# Reading a nanobody interface, side chain by side chain

The target is a carboxymuconolactone decarboxylase-like domain-containing protein from Mycobacteriales.

Target sequence: MTNENGQRAAAGLATMRGMLGPEVVERLTKRNEIAPNWHRWTTEVLFGDAWQGADLDLRTRSMITVAALIPLSFPRELGLHMRGALHNGVTIEELAAIIQHVGFYAGWPAAGQSLNILTEIASETVDDHVS

Starting nanobody, numbered sequentially along the chain: QVQLVESGGGLVQAGGSLRLSCAASGSIFNIVAMGWYRQAPGKQREVVATSLGRTIPLYADSVKGRFTISRDNDKNTVDLQMNNLKPEDTADYYCRAYLYLRGEPGRHYWGQGTQVTVSS

Co-folded model of the target and the binder:
């Protein structure tokens, strides 16, 4: 039991680090003092178990997660998961298509905001400030 | 871990053509963008062309209509077909990619560069 929980925690942290970056892992660590169950559930259950399921691969899970976040007005989390989707093999073209498709059902303003976020992320992959 | 290797540079007369190629190798999980930058002597490095995704090309204004970028995602290569070359295109040309290693954040990687010289 302890080995399985340790394995899930390690898998969860690795998934979070790759998809969401070290800042998210650091923020989760700071919450551990106030909300240790939140830390445990995030690392062992959400990312360490649910995200590891074989019924949907990581790429598909990222597309679903991005789609769900578009109408929720959490732009920081949306940006983190757009980057996570790129990590998991979703393309910029596919993210744009997801945003536009969701916009027909969940609202054009939310889709427009999401396209602005995607545009910022895409420009990072080009590096507008090369010396 | 990651290597970007350019080829195809050289000396060419004005009005001529060259094709640059860049191959990415290593423990690469996913490549988001691949492209070409150049640096002429005494100038800042500038973007020439980037394949932003699988199908989205971006070009500097100075090369539009003359250069064509193409990407082969199966081979992890990006090519730059340079036509109607001008002396102003003389520079070191660098491959650049934004990519992921498994379990790592996305990062930019640079090639070593290949020299293009366009004579009058």
């Amino acid at each position: 039991m302890t080995n399985e929980n340790g394995q899930r925690a390690a898998a969860g942290l690795a998934t979070m680090r790759g998809m969401l970056g070290p800042e998210v892992v650091e923020r989760l660590t700071k919450r551990n003092e106030i909300a240790p169950n939140w830390h445990r559930w995030t690392t062992e259950v959400l990312f360490g178990d649910a995200w590891q399921g074989a019924d949907l691969d990581l790429r598909t899970r990222s597309m679903i997660t991005v789609a769900a976040l578009i109408p929720l007005s959490f732009p920081r989390e949306l940006g983190l998961h757009m980057r996570g989707a790129l990590h998991n093999g979703v393309t910029i073209e596919e993210l744009a298509a997801i945003i536009q498709h969701v916009g027909f059902y969940a609202g054009w303003p939310a889709a427009g905001q999401s396209l602005n976020i995607l545009t910022e992320i895409a420009s990072e992959t080009v590096d507008d400030h090369v010396s | 871990q990651v290597q970007l290797v350019e080829s195809g540079g050289g000396l060419v007369q004005a009005g001529g053509s060259l094709r640059l190629s860049c191959a990415a190798s290593g423990s690469i999980f996913n490549i988001v963008a691949m492209g070409w930058y150049r640096q002429a002597p005494g100038k800042q490095r500038e973007v020439v062309a980037t394949s932003l995704g699988r199908t989205i090309p971006l070009y500097a204004d100075s090369v539009k209509g003359r250069f064509t970028i193409s990407r082969d995602n199966d081979k992890n290569t990006v090519d730059l077909q340079m036509n109607n070359l001008k002396p102003e295109d003389t520079a070191d040309y660098y491959c650049r990619a934004y990519l992921y290693l498994r379990g790592e954040p996305g990062r930019h990687y640079w090639g070593q560069g290949t020299q293009v010289t366009v004579s009058s």

Every structure and outcome here comes from computational prediction rather than measurement.

## CDR3 and the target's His87

Might the Tyr100Lys and Pro105Phe variant bind more poorly than the starting design?

Prediction: Yes, far more poorly. Binder Tyr100 lies against target Leu86 and His87 and hydrogen-bonds to the backbone of Arg83, while Pro105 only grazes the target. The variant cannot be placed reliably. Losing the aromatic ring is a plausible cause, but neither substitution is tested alone.

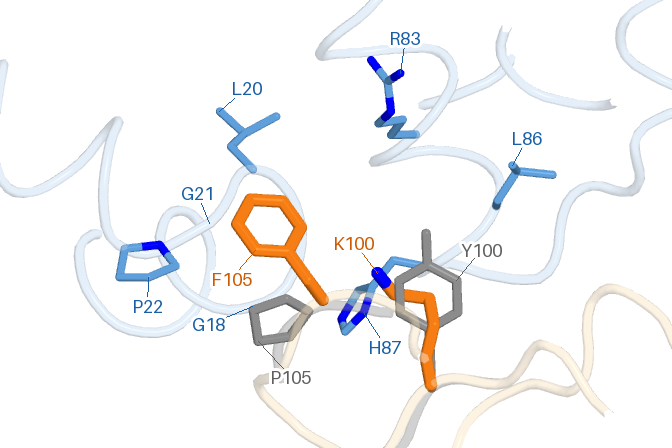
Tyr100Lys and Pro105Phe near target Pro22, Leu86 and His87, with old side chains gray, new ones orange and target residues blue. Dashes in these pictures mark polar contacts in a single prediction; the discussion ignores those that don't recur across predictions.

True or false: Arg96Asn with Tyr100His would cost the binder some of its binding.

Prediction: True, much is lost. Binder Arg96 forms a salt bridge with target Asp127, which neutral asparagine cannot supply. Histidine keeps a ring at position 100, but a smaller, more polar one. No dependable pose emerges, and the starting design stays.

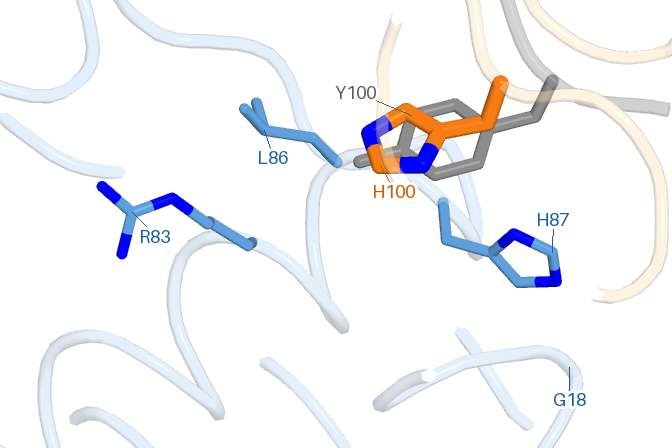
Tyr100His beside target Arg83, Leu86 and His87.

## CDR2, facing target Glu93 and Val126

Is the combination of Arg54Leu, Thr55Ser and Gly103Ile favourable or unfavourable for binding?

Prediction: Strongly unfavourable. Originally, binder Arg54 and Thr55 hydrogen-bond to target Glu93, and Gly103 brushes His87. Serine keeps threonine's hydroxyl, while isoleucine adds bulk to a flexible spot in CDR3. With the variant's position uncertain, the contacts cannot identify the cause.

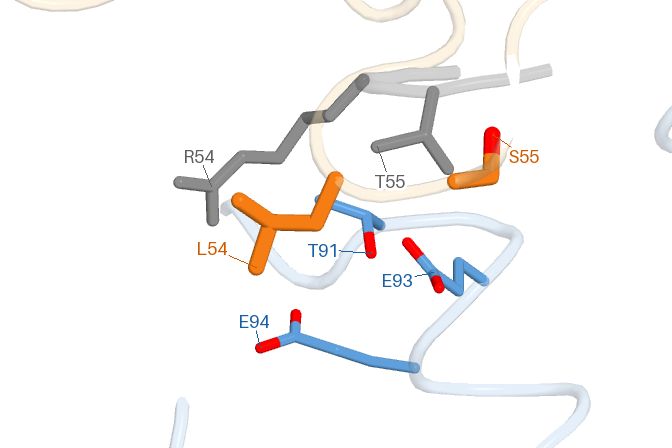
Arg54Leu and Thr55Ser near target Thr91 and Glu93.

Could Thr50Trp, Leu58Arg and Arg102Asn together weaken the interaction?

Prediction: Unlikely; they should strengthen it. Where binder Thr50 hardly reaches target Val126, tryptophan rests against it. Arg58 and Asn102 make only glancing contacts. The large ring probably fills space beside the hydrophobic valine, though the gain belongs to all three substitutions together. This becomes the working design.

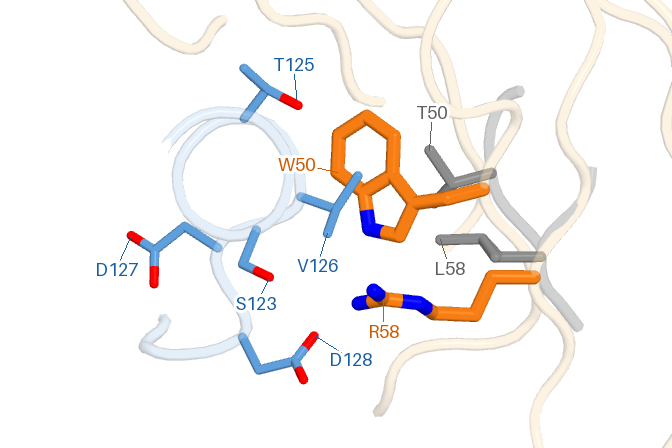
Thr50Trp and Leu58Arg near target Thr125, Val126 and Asp128.

## The loops around target Leu86 and His87

Does binding rise after Asn30Leu, Val32Phe and Tyr100His?

Prediction: No, it falls steeply. In the working design, Asn30 hydrogen-bonds to the backbone of target Leu86, and Val32 nestles against Leu86 and Ile92. Leucine's side chain cannot make that bond, phenylalanine may crowd the site, and Tyr100 again loses its larger ring. The variant has no trustworthy placement.

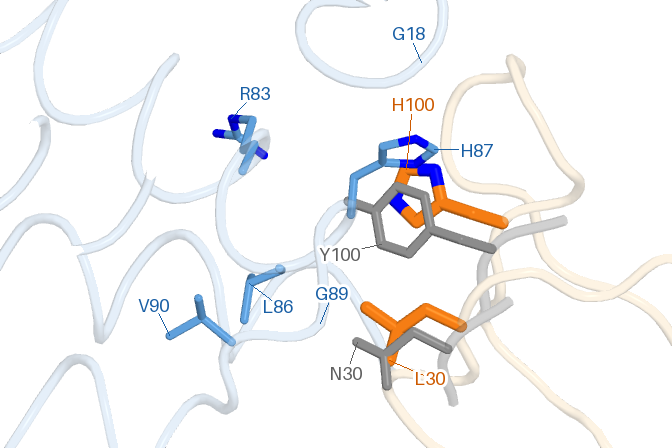
Asn30Leu and Tyr100His around target Leu86, His87 and Gly89.

Might the Arg54Asn, Leu101Tyr and Gly103Ala variant bind more poorly?

Prediction: Yes, much poorer binding is expected. Binder Asn54 keeps the backbone bond to target Glu93, and Tyr101 is as peripheral as the leucine. Alanine, however, loses the backbone hydrogen bond that Gly103 makes to target His87 in the working design, and the binder shifts. That bond may depend on glycine's flexibility.

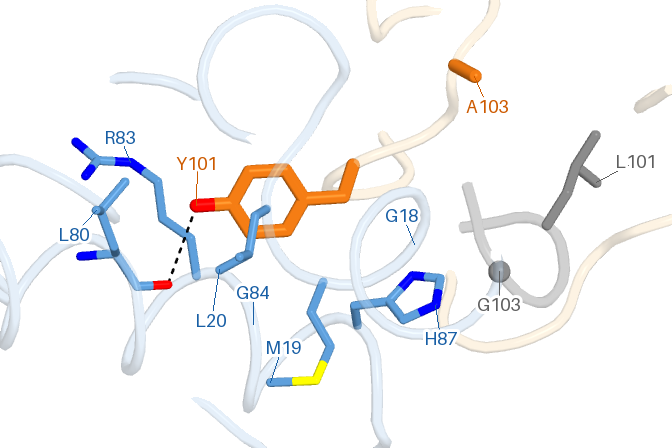
Leu101Tyr and Gly103Ala near target Arg83 and His87, with the old binder laid onto the new pose.

True or false: Tyr98Leu with Pro105Leu would cost the binder some of its binding.

Prediction: True, and the loss is large. Binder Tyr98 leans on target Thr125, while Pro105 skims Gly21 and Pro22. The leucines remove a broad ring and a backbone constraint, either of which could matter. No convincing complex is predicted.

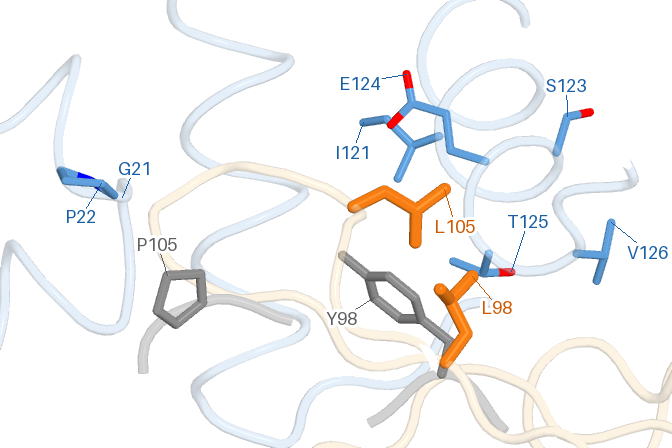
Tyr98Leu and Pro105Leu near target Thr125 and Pro22, with the variant laid onto the earlier pose.

## CDR1 and CDR2 across the site

Is Trp50Gln with Gly53Tyr favourable or unfavourable for binding?

Prediction: Strongly unfavourable. Binder Gln50 still touches target Val126 and adds hydrogen bonds to its backbone and to Asp128. Tyr53 reaches target Ile92 and Glu93, which glycine only skirted. Yet binder Val32 leaves Ile92, and Thr55 loses its backbone bond to Glu93. The new contacts apparently do not compensate for the missing tryptophan or the disturbed neighbours.

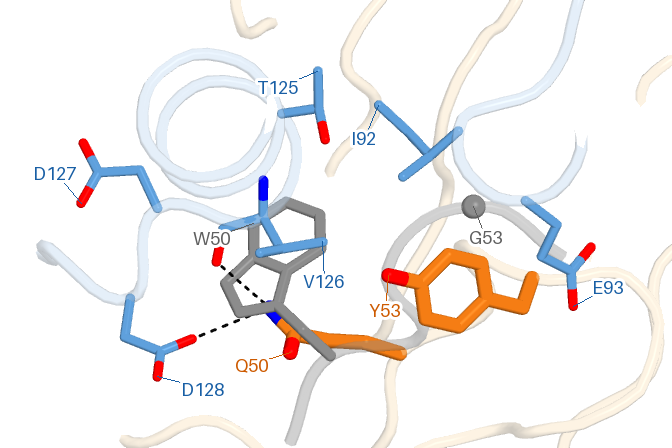
Trp50Gln and Gly53Tyr near target Ile92, Glu93, Val126 and Asp128.

Could Phe29Ile with Arg54Phe weaken the interaction?

Prediction: Unlikely; the pair should strengthen it. Binder position 29 moves its contact from target His87 to Asn88. Phe54 gives up arginine's contact with target Thr91 but keeps the backbone bond to Glu93. Nearby, binder Asn30 gains a hydrogen bond to the backbone of target Val90, while Tyr100 loses its bond to Arg83. The benefit may be indirect, and both substitutions join the working design.

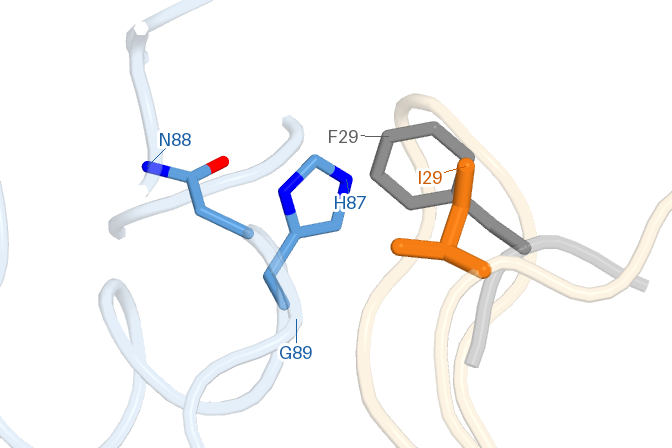
Phe29Ile beside target His87, Asn88 and Gly89.

Does binding rise after Trp50Leu and Thr55Asn?

Prediction: No, it drops sharply. By now binder Trp50 covers target Thr125 and Val126 and hydrogen-bonds to Thr125, whereas leucine just grazes the threonine. Asn55 loses Thr55's hydrogen bonds to target Glu93. CDR2 thus gives up holds on separate parts of the target, which probably explains the drop.

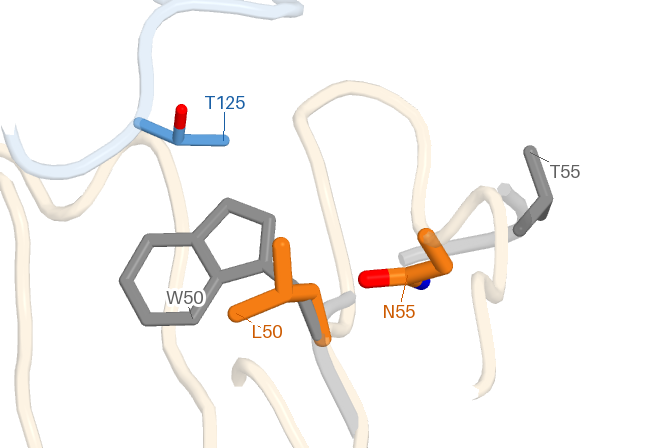
Trp50Leu and Thr55Asn with target Thr125, the old binder laid onto the new pose.

## The target's C-terminal stretch

Might the Gly53Asn and Arg96His variant bind more poorly?

Prediction: Yes, far more poorly. Binder Asn53, like glycine, makes little contact. His96, shorter than arginine and mostly uncharged, loses the salt bridge to target Asp127. The binder's framework also lets go of target His129 and loses contact between its Tyr37 and Val130, suggesting that the salt bridge helps position this tail.

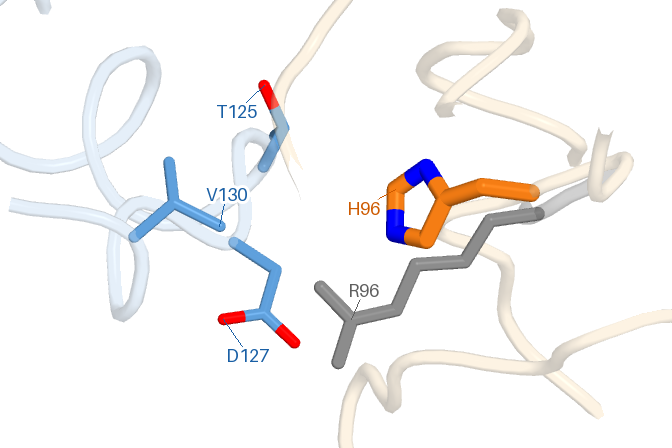
Arg96His near target Thr125, Asp127 and Val130.

True or false: Tyr100Met with His108Tyr would cost the binder some of its binding.

Prediction: True, a great deal is lost. Methionine replaces the flat ring facing target Leu86 and His87 with a flexible chain. Binder His108 touches target Thr125 and hydrogen-bonds to its backbone, a geometry the longer tyrosine may not reproduce. The resulting pose is too uncertain to check either idea.

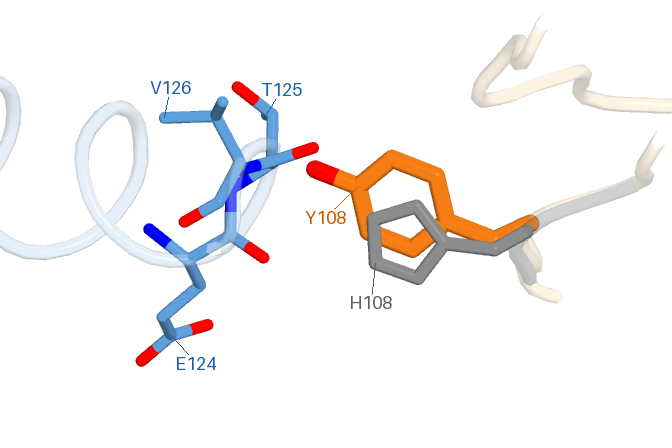
His108Tyr near target Glu124 and Thr125, with the variant laid onto the earlier pose.

Is Phe54Ile with Arg96Tyr favourable or unfavourable for binding?

Prediction: Strongly unfavourable. Binder Ile54 preserves the backbone bond to target Glu93. Tyr96 trades the salt bridge with target Asp127 for a hydrogen bond to the backbone of Thr125. The same framework contacts disappear as with His96, strengthening the case for a positive charge here.

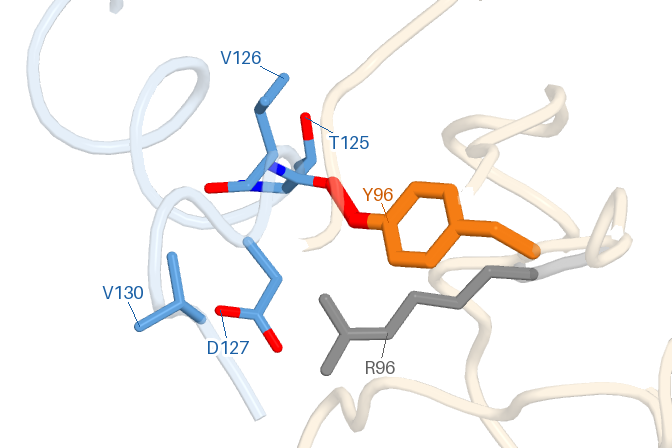
Arg96Tyr near target Thr125, Val126 and Asp127.

Could Val32Ile with Trp50Thr weaken the interaction?

Prediction: Yes, it likely weakens it greatly. Binder Ile32 keeps valine's contacts with target Leu86 and Ile92 and adds Thr125. Restoring threonine at position 50 removes tryptophan's hydrogen bond to target Thr125 and most of its contact with Val126, making that the likelier cause.

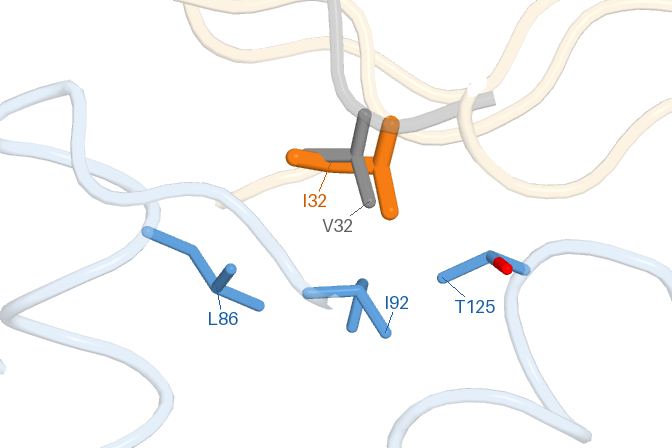
Val32Ile among target Leu86, Ile92 and Thr125.

## The edges of the interface

Does binding rise after Asn102Ser and Pro105Tyr?

Prediction: No, it falls. Binder Ser102 brushes target His87 just as asparagine did, and Tyr105 settles against target Gly21 where proline only skimmed Pro22. Farther away, binder Leu52 loses target Ile92 and Ala122, and Phe54 loses its backbone bond to Glu93. The local contacts do not explain the decline.

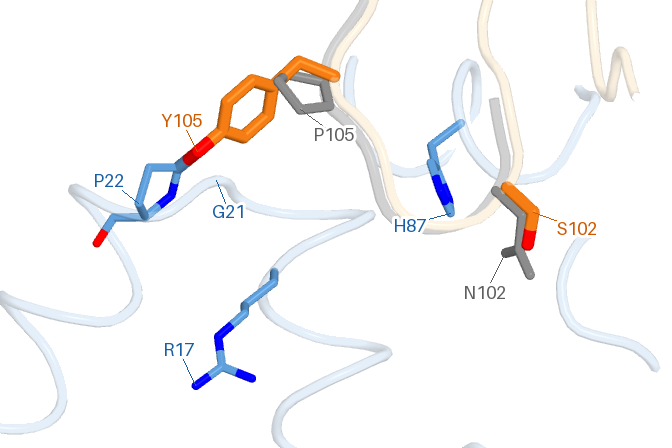
Asn102Ser and Pro105Tyr near target Gly21, Pro22 and His87.

Might the Gly53Gln and Pro57Leu variant bind more poorly?

Prediction: No; it should bind better. Binder Gln53 reaches target Thr91, which glycine did not, and Leu57 lightly touches Ala122 and Thr125 where proline had no steady contact. Binder Leu52 and Phe54 also close against target Glu93. CDR2 may simply sit better, through either substitution or both. This becomes the working design.

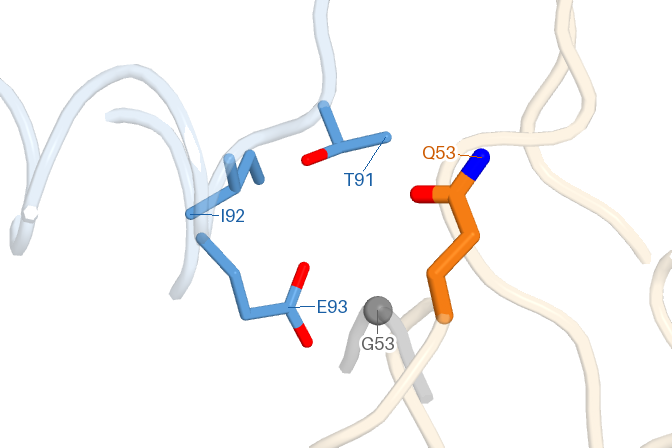
Gly53Gln beside target Thr91, Ile92 and Glu93.

True or false: Ile29Leu with Asn30Tyr would cost the binder some of its binding.

Prediction: True, binding declines. Binder Ile29 now rests on target His87, which leucine scarcely reaches. Tyr30 keeps the hydrogen bonds to the backbone of target Leu86 and Val90 and spreads onto Thr91. However, binder Val32 loses Leu86 and Gly103 loses its bond to His87, so the larger ring may displace useful neighbours.

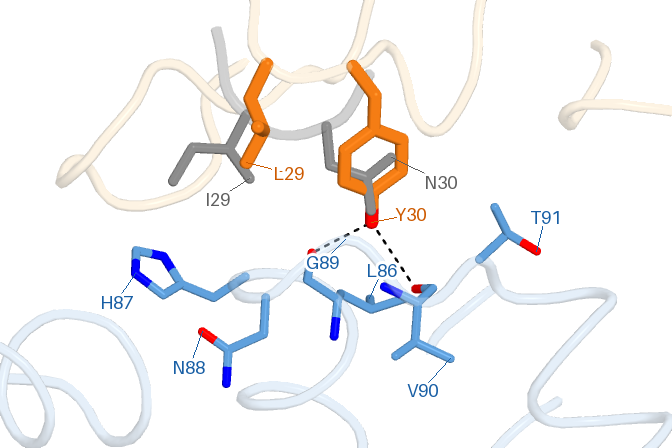
Ile29Leu and Asn30Tyr near target Leu86, His87, Val90 and Thr91.

## The whole interface

The best design carries Phe29Ile, Thr50Trp, Gly53Gln, Arg54Phe, Pro57Leu, Leu58Arg and Arg102Asn. It is predicted to bind far better than the starting nanobody, with a confidently modelled interface.

Final sequence: QVQLVESGGGLVQAGGSLRLSCAASGSIINIVAMGWYRQAPGKQREVVAWSLQFTILRYADSVKGRFTISRDNDKNTVDLQMNNLKPEDTADYYCRAYLYLNGEPGRHYWGQGTQVTVSS

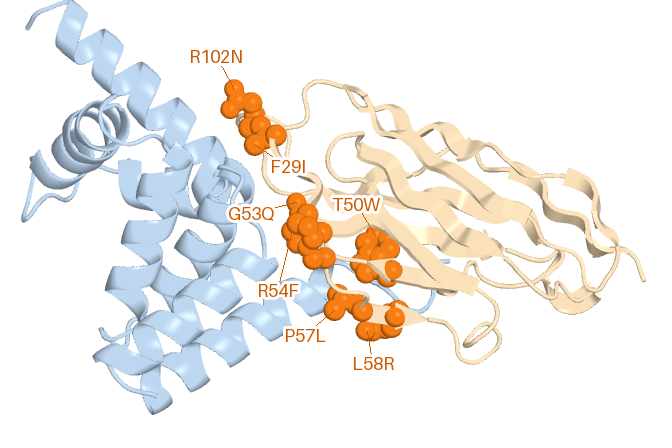
The final complex, with the target pale blue, the binder pale orange and side chains that differ from the start as orange spheres.

## What this target wants

Because substitutions come in groups, preferences at single positions remain inferences.

Along the target's C-terminal stretch, the predictions favour a large aromatic, Trp50, over Thr125 and Val126, and a long positive side chain, Arg96, opposite Asp127. Binder Tyr98 and His108 also meet Thr125, Arg58 forms a salt bridge with Asp128 in the final model, and the framework holds the tail out to Val130.

Around target Leu86 and His87, they favour the binder's aromatic Tyr100, compact hydrophobic Ile29 and Val32, small polar Asn30 and flexible Gly103. At target Glu93, they favour hydrogen bonds from Thr55 and the backbone of Phe54, with Gln53 alongside on target Thr91.

The predictions argue against shrinking Trp50, neutralising Arg96, or replacing Tyr100, Gly103 or Pro105. They also caution against adding bulk just to gain contacts: variants with tyrosine at binder position 30, 53 or 105 touch more of the target locally, yet lose contacts elsewhere and are expected to bind worse.